The chemical problem at this site was a mixed surface, with charged, polar and hydrophobic groups side by side on helices and loops. Covering such a surface means fitting its nonpolar parts while replacing the hydrogen bonds its polar parts make with water. The target was a transcriptional regulator from Burkholderia multivorans, possibly a single domain of it, and the binder was a nanobody (VHH).

Target sequence: MDILTYLSIRNTPQADFAKALGVSQGLVCQWIKKRRPVAADRCVSIERVTGGAVGRRDLRPDDWHLIWPELAEPAKEGA

Starting nanobody: EVQLLESGGGLVQPGGSLRLSCAASGRPITDYNMAWFRQAPGKERELVSEISRSGRTGYADSVKGRFTISRDNSKNTLYLQMNSLKPEDTAVYYCNALEIIDGVFYHYWGQGTLVTVSS

Structure prediction before any mutation:
């Protein structure tokens, strides 16, 4: 799911989300409005902070397979 | 801190119903934003539903209108009522507790309970 949907479902203020990631609320707002891509290292941090609800594929839908080719591997590797 | 134990998973036919339970110990569930996540084979874990400390609820679009999250604070137990079940609801379901202290997100997880929807 995207960041906005996650914050809505979990009732999490943008300020708490920004603080957990060590970024400004303004940067979170730009990510929500899709005015800039989320940097690869921030994608990993967001995935961890959201407990996996907002994943690297959700944050980088156009190029995640170029950044993390290991995520394209078959499900046979299990969980 | 809090320990979470899910139960109520099983095999059910499409269109059926199931109620999941998450028994908590160590701390009251009212200290946390409580949630259900699920993970299907070969897929990433996804957020299904939340009930906040204040009792506000939220649902993923894929389950809205079919699933109901609730809690019984006297039994320290979280529930997920699942109706109109579909094969795509097949997953291991995880109970999650979230607390935010000084901007740090602390997640606590149960071991999961398997739900299989198949005819």
């Amino acid at each position: 799911m995207d960041i906005l949907t996650y914050l809505s479902i979990r009732n999490t203020p943008q300020a708490d989300f920004a603080k957990a990631l060590g970024v400004s609320q303004g940067l979170v707002c730009q990510w929500i409005k899709k005015r800039r891509p989320v940097a690869a290292d921030r994608c990993v941090s967001i995935e961890r902070v959201t407990g996996g609800a907002v994943g690297r594929r959700d944050l980088r839908p156009d190029d995640w397979h170029l950044i993390w080719p290991e995520l394209a591997e078959p499900a046979k590797e299990g969980a | 801190e809090v320990q979470l134990l899910e139960s109520g998973g099983g095999l059910v036919q499409p269109g059926g119903s199931l109620r999941l339970s998450c028994a908590a110990s160590g701390r009251p569930i009212t200290d946390y934003n409580m949630a259900w996540f699920r993970q299907a084979p070969g897929k990433e874990r996804e957020l299904v539903s939340e009930i906040s400390r204040s009792g506000r609820t939220g649902y993923a679009d894929s389950v809205k209108g079919r699933f109901t999250i609730s809690r019984d604070n006297s039994k320290n137990t979280l529930y997920l009522q699942m109706n109109s079940l579909k094969p795509e609801d097949t997953a291991v379901y995880y109970c999650n507790a979230l607390e935010i202290i000084d901007g740090v997100f602390y997640h606590y997880w149960g071991q999961g309970t398997l739900v299989t929807v198949s005819s």

All structures and binding effects here came from computation, not measurement. Residues are numbered sequentially along each chain, without an antibody numbering scheme. Each step added mutations to the parent, meaning the best design up to that point.

Step 1 combined L98F and G103I, both in CDR3, and the bottom line was poorer predicted binding. In the parent, Leu98 lay against the target's Arg10, and Gly103 shared a backbone hydrogen bond with the target's Ala20. The variant could not be placed reliably on the target. Either larger side chain may have crowded the interface.

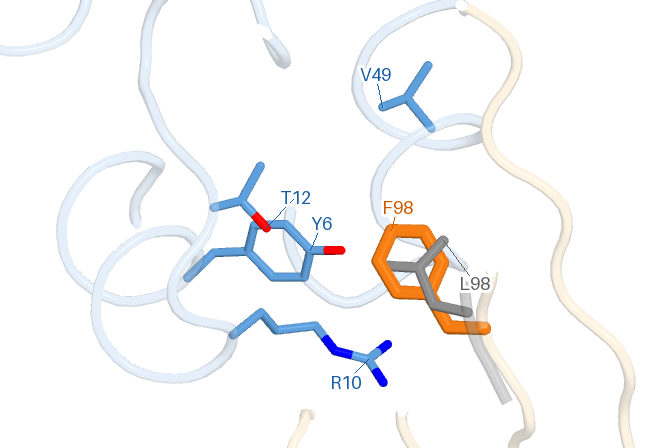
Close-up of L98F with target Tyr6, Arg10, Thr12 and Val49, showing the old side chain in gray, the new one in orange and target residues in blue. These views use one predicted model apiece and draw its polar contacts as dashes; the discussion ignores those that don't recur across predictions.

Step 2, G58V in CDR2 with D102S in CDR3, was a large predicted regression from the parent. Gly58 had only grazed the target's Ile9, and Asp102 its Lys19. The variant had no trustworthy pose, and such faint contacts did not explain so large a loss.

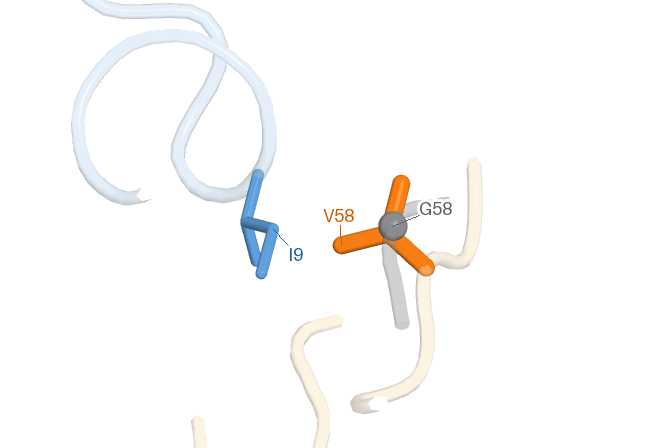
G58V beside target Ile9.

In step 3, the G58N and I101S variant was predicted to perform about on par with the parent. Asn58 rested on the target's Ile9 and hydrogen-bonded to its backbone, while CDR3 position 101 made no lasting contact in either form. The new bond may only have repaid the cost of stripping water from the amide. As with any tie, the parent was kept.

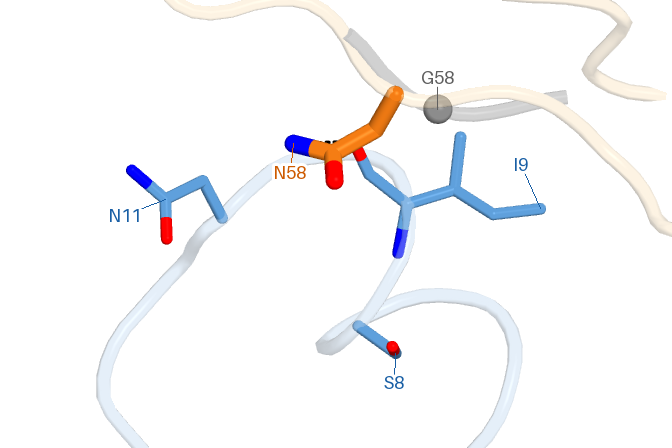
G58N with target Ser8, Ile9 and Asn11.

The prediction for step 4 placed N33E with G58T roughly level with the parent. CDR1 residue 33 bonded to the target's Arg10 through its own backbone, and that bond survived the change of side chain. Thr58 engaged target Ile9 as asparagine had. Since threonine is shaped much like valine, bulk at 58 alone seemed an unlikely cause of the loss in step 2.

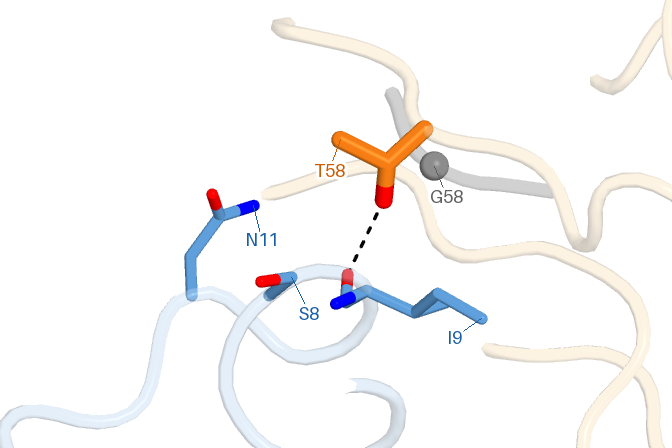
G58T with target Ser8, Ile9 and Asn11.

In step 5, Y59L and D102E left the binder's modelled hold about as it was. CDR2 position 59 skimmed the target's Ile9 before and after, and Glu102 gave up a marginal contact with its Lys19. Both positions appeared peripheral.

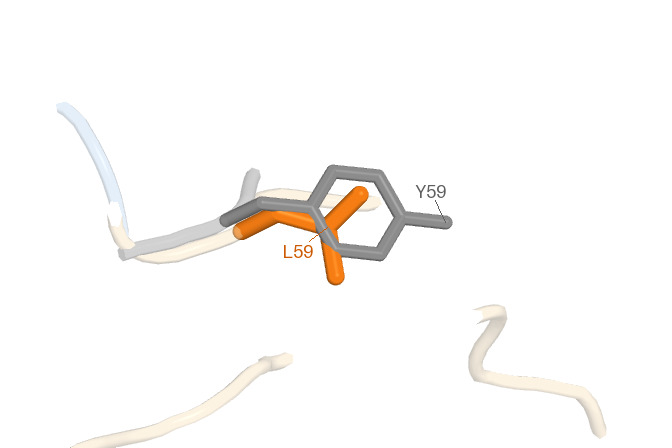
Y59L, with no target residue near enough to be drawn.

Step 6 paired R56L with L98Y, and the upshot was far poorer predicted binding. The parent's Arg56, in CDR2, had leaned on and hydrogen-bonded to the target's Asn11, and leucine's side chain cannot form such a bond. No reliable pose emerged. A second loss involving an aromatic ring at 98 suggested limited room beside target Arg10, although neither step isolated that change.

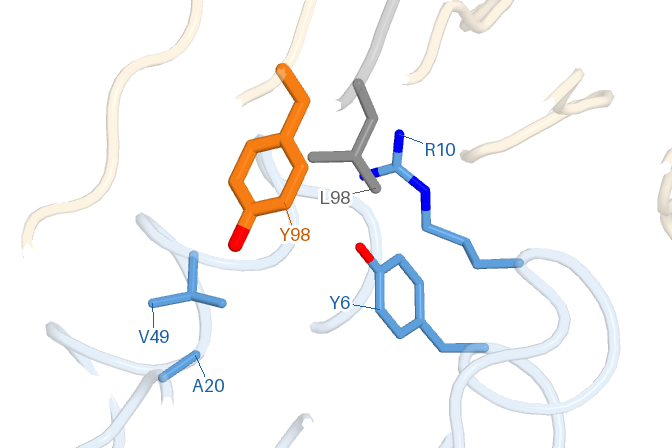
L98Y with target Tyr6, Arg10, Ala20 and Val49.

Step 7, G103L with H107R, registered as a large computed regression. His107 in CDR3 had hydrogen-bonded to the backbone of target Val49 and lain against Gly51. The variant's placement was uncertain. A long arginine may have fitted that snug spot less well than a compact ring, or the loop may have needed the flexibility of glycine at 103.

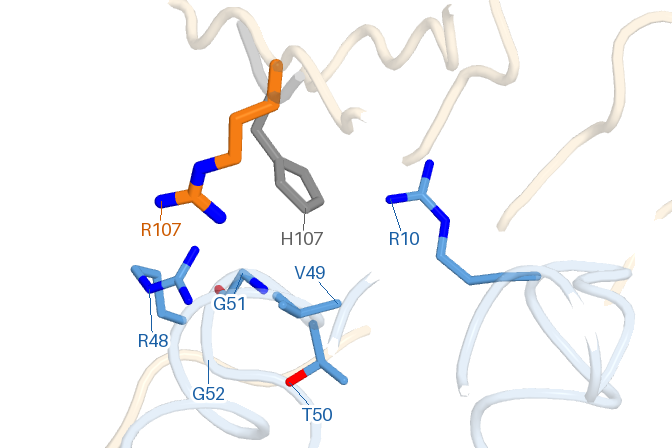
H107R laid onto the parent's pose, with target Arg10 and the stretch from Arg48 to Gly52.

In step 8, the E50Y and N96W variant was predicted to perform far worse than the parent. Glu50 in CDR2 had formed a salt bridge with the target's Arg10 and bonded to its backbone, while Asn96 in CDR3 hydrogen-bonded to the same arginine. No dependable pose was found. Two bulky aromatics probably left the arginine short of both space and polar partners.

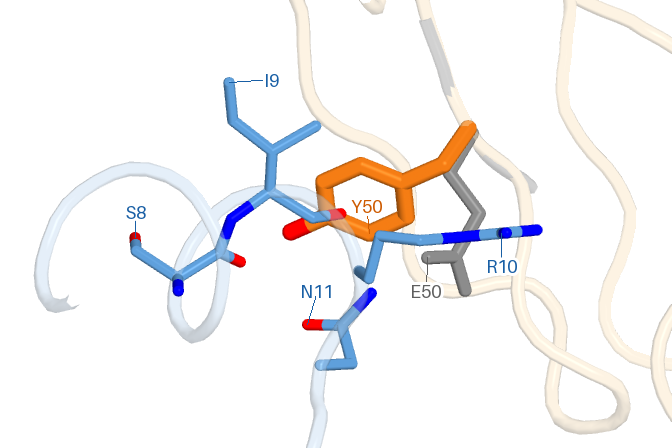
E50Y laid onto the parent's pose, with target Ser8, Ile9, Arg10 and Asn11.

The calculation for step 9 put G58A with Y59F about level with the parent. Ala58 settled against the target's Ile9, which Phe59 merely brushed, as tyrosine had. Added contact at 58 again brought no evident benefit, and the starting design remained the parent.

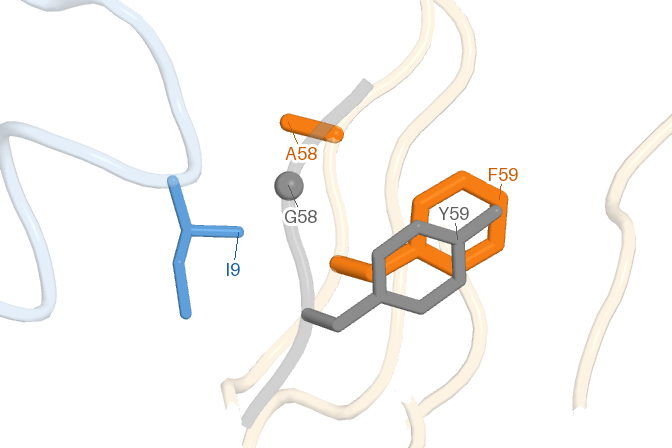
G58A and Y59F beside target Ile9.

In step 10, S54D and I100V made the predicted hold tighter, and this variant became the parent. CDR2 position 54 had no stable target contact before or after, and Val100 in CDR3 lost isoleucine's light touch on target Thr12 and Asp16. Elsewhere, the target's Asn11 exchanged its hydrogen bond with binder Arg56 for bonds with Glu50 and Ser52. The gain may have been indirect, since the mutated residues' own contacts did not explain it.

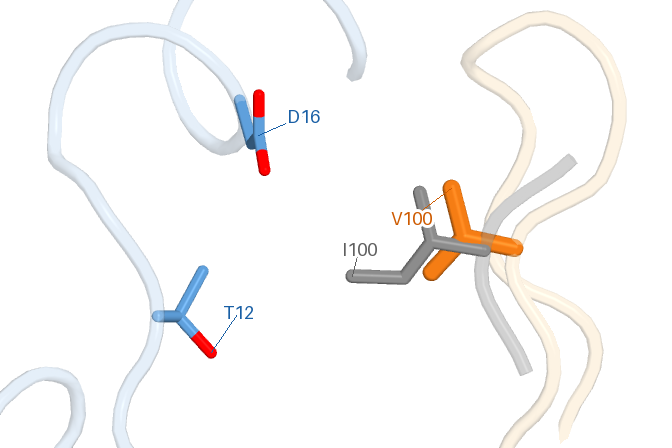
I100V with target Thr12 and Asp16.

For step 11, D102E with F105Y, the bottom line was poorer predicted binding. Phe105 in CDR3 had sat against the target's Thr12, Ala20 and Val49. Tyr105 lost Thr12, and hydrogen bonds to target Arg10 and Asn11 disappeared elsewhere. Because D102E had been tolerated in step 5, the likelier cause was tyrosine's hydroxyl in a largely nonpolar patch.

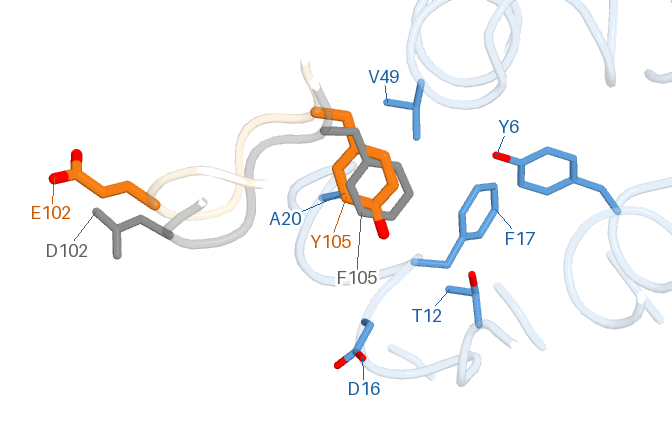
F105Y and D102E with target Tyr6, Thr12, Asp16, Phe17, Ala20 and Val49.

Step 12, Y59N with F105I, was a predicted regression from the parent. Ile105 reached only the target's Ala20, while Asn59 stayed at the fringe of its Ile9. Several CDR2 contacts with target Asn11 were also lost. The smaller, branched side chain at 105 seemed unable to span the patch as a ring could.

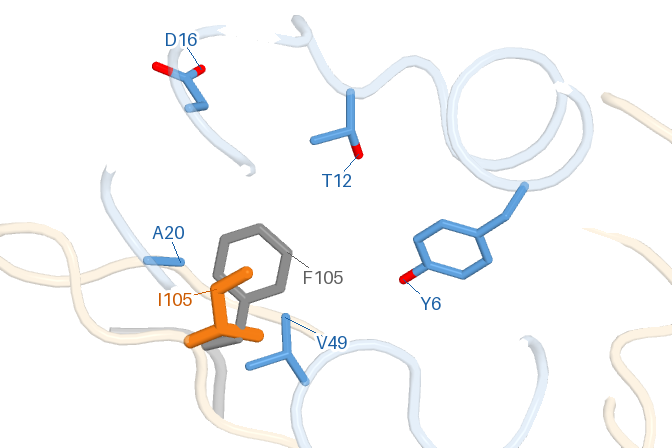
F105I with target Tyr6, Thr12, Asp16, Ala20 and Val49.

In step 13, the E50R and L98E variant performed far worse than the parent in the prediction. Both original residues had touched the target's Arg10, and the variant lacked a credible pose. Arginine at 50 presumably turned a salt bridge into repulsion, and an acid in place of Leu98 did not rescue the design.

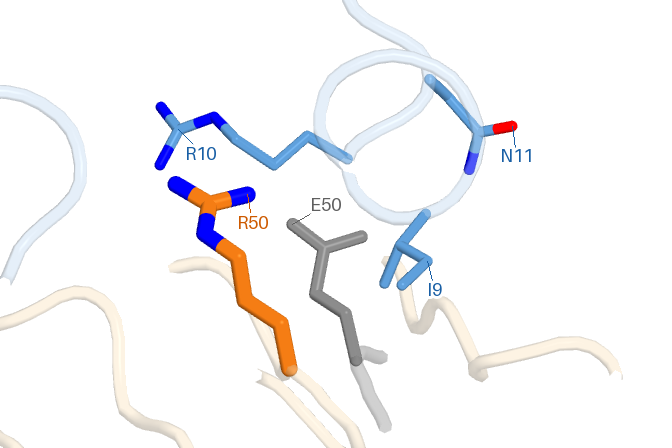
E50R with target Ile9, Arg10 and Asn11.

The prediction for step 14 placed A35S with F105W above the parent, and both mutations were carried forward. Trp105 kept the contacts with target Thr12, Ala20 and Val49 and added Tyr6 and Phe17. In CDR1, Ser35 hydrogen-bonded to target Arg10, which alanine had scarcely reached. The broader ring and the new bond together apparently outweighed a few losses, including the contact between binder Phe37 and target Ala53.

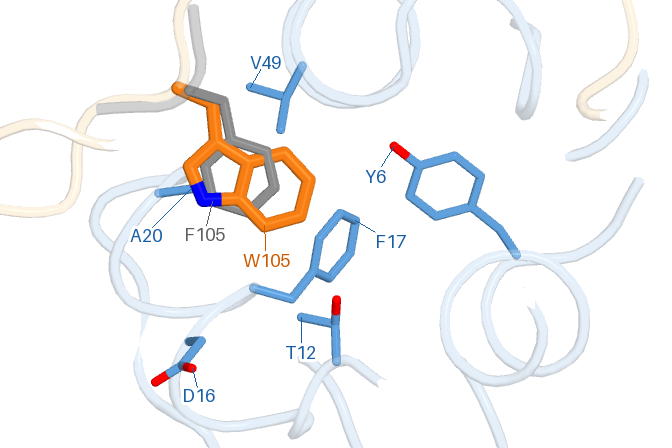
F105W with target Tyr6, Thr12, Asp16, Phe17, Ala20 and Val49.

In step 15, E50D and S52Q tightened the modelled hold, giving a new parent. The shorter Asp50 preserved the salt bridge to target Arg10, and Gln52 bonded to that residue's backbone, where serine had made only glancing contact. Binder Phe37 also returned to target Ala53. A shorter acid and a longer amide may have fitted around the arginine better, but their contributions were not separated.

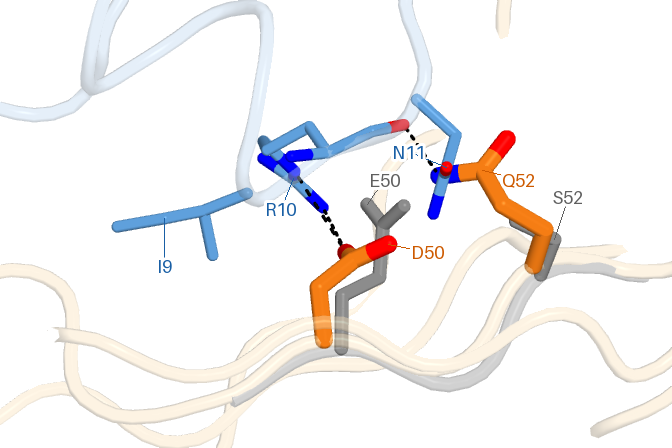
E50D and S52Q with target Ile9, Arg10 and Asn11.

Step 16 made the reversions S35A and W105F, and the result was far poorer predicted binding, so the parent stood. Phe105 lost target Tyr6 and Phe17, and regained hydrogen bonds from binder Asn33 and Asn96 to target Arg10 did not compensate. In this parent Ser35 only grazed Arg10, as did Ala35. That pointed to tryptophan as the larger contributor, though the two positions were changed together.

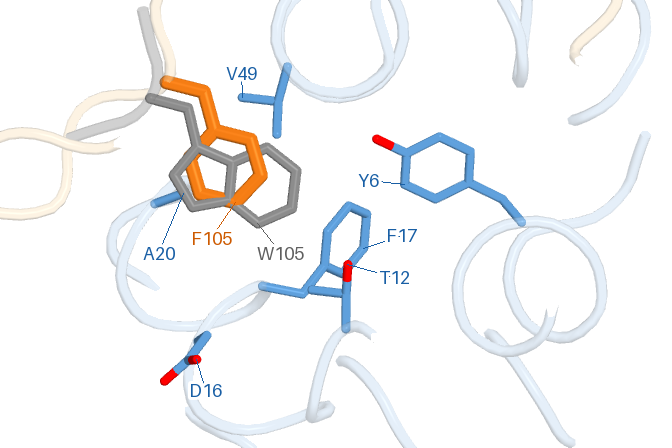
W105F with target Tyr6, Thr12, Asp16, Phe17, Ala20 and Val49.

The best design overall came from step 15 and carried A35S, E50D, S52Q, S54D, I100V and F105W. It was predicted to bind far better than the starting nanobody, with moderate confidence in the modelled interface.

Final sequence: EVQLLESGGGLVQPGGSLRLSCAASGRPITDYNMSWFRQAPGKERELVSDIQRDGRTGYADSVKGRFTISRDNSKNTLYLQMNSLKPEDTAVYYCNALEVIDGVWYHYWGQGTLVTVSS

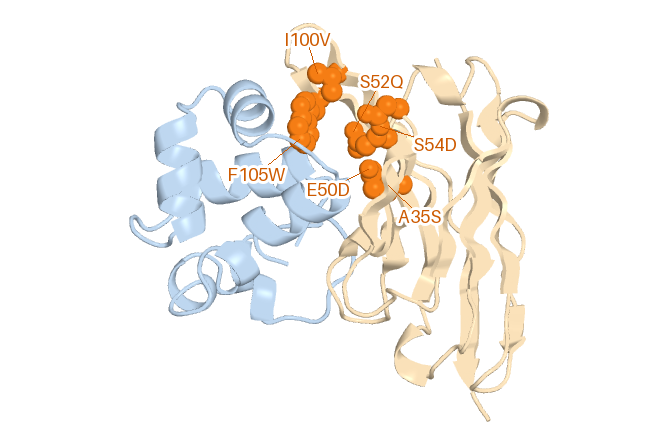
The whole final complex, with the target in pale blue, the binder in pale orange and the side chains that differ from the start as orange spheres.

The predictions favored a binder with two main anchors. One surrounded the target's Arg10 with an acid at 50, a hydrogen-bonding side chain at 52 and leucine at 98, with Asp50 and Gln52 the best pairing tried. The other was a broad aromatic ring at 105, preferably tryptophan, covering target Tyr6, Thr12, Phe17, Ala20 and Val49. Around these, binder Arg56 and Thr57 met target Asn11, and binder His107 bonded to the backbone of target Val49. Framework residues, never varied, completed the interface: Leu47 on the target's Met1, Tyr6, Ile9 and Arg10, Phe37 on its Ala53, Trp109 on its Gly51, and Glu44 in a salt bridge with its Arg57.

The predictions disfavored losing the acid at 50, putting an aromatic or acid at 98, adding bulk at 103, and using tyrosine or isoleucine at 105. Variants carrying R56L, N96W, H107R or G58V with D102S also fared badly, and all of these warnings rested on paired mutations. Extra contact from binder position 58 to target Ile9 brought no predicted gain.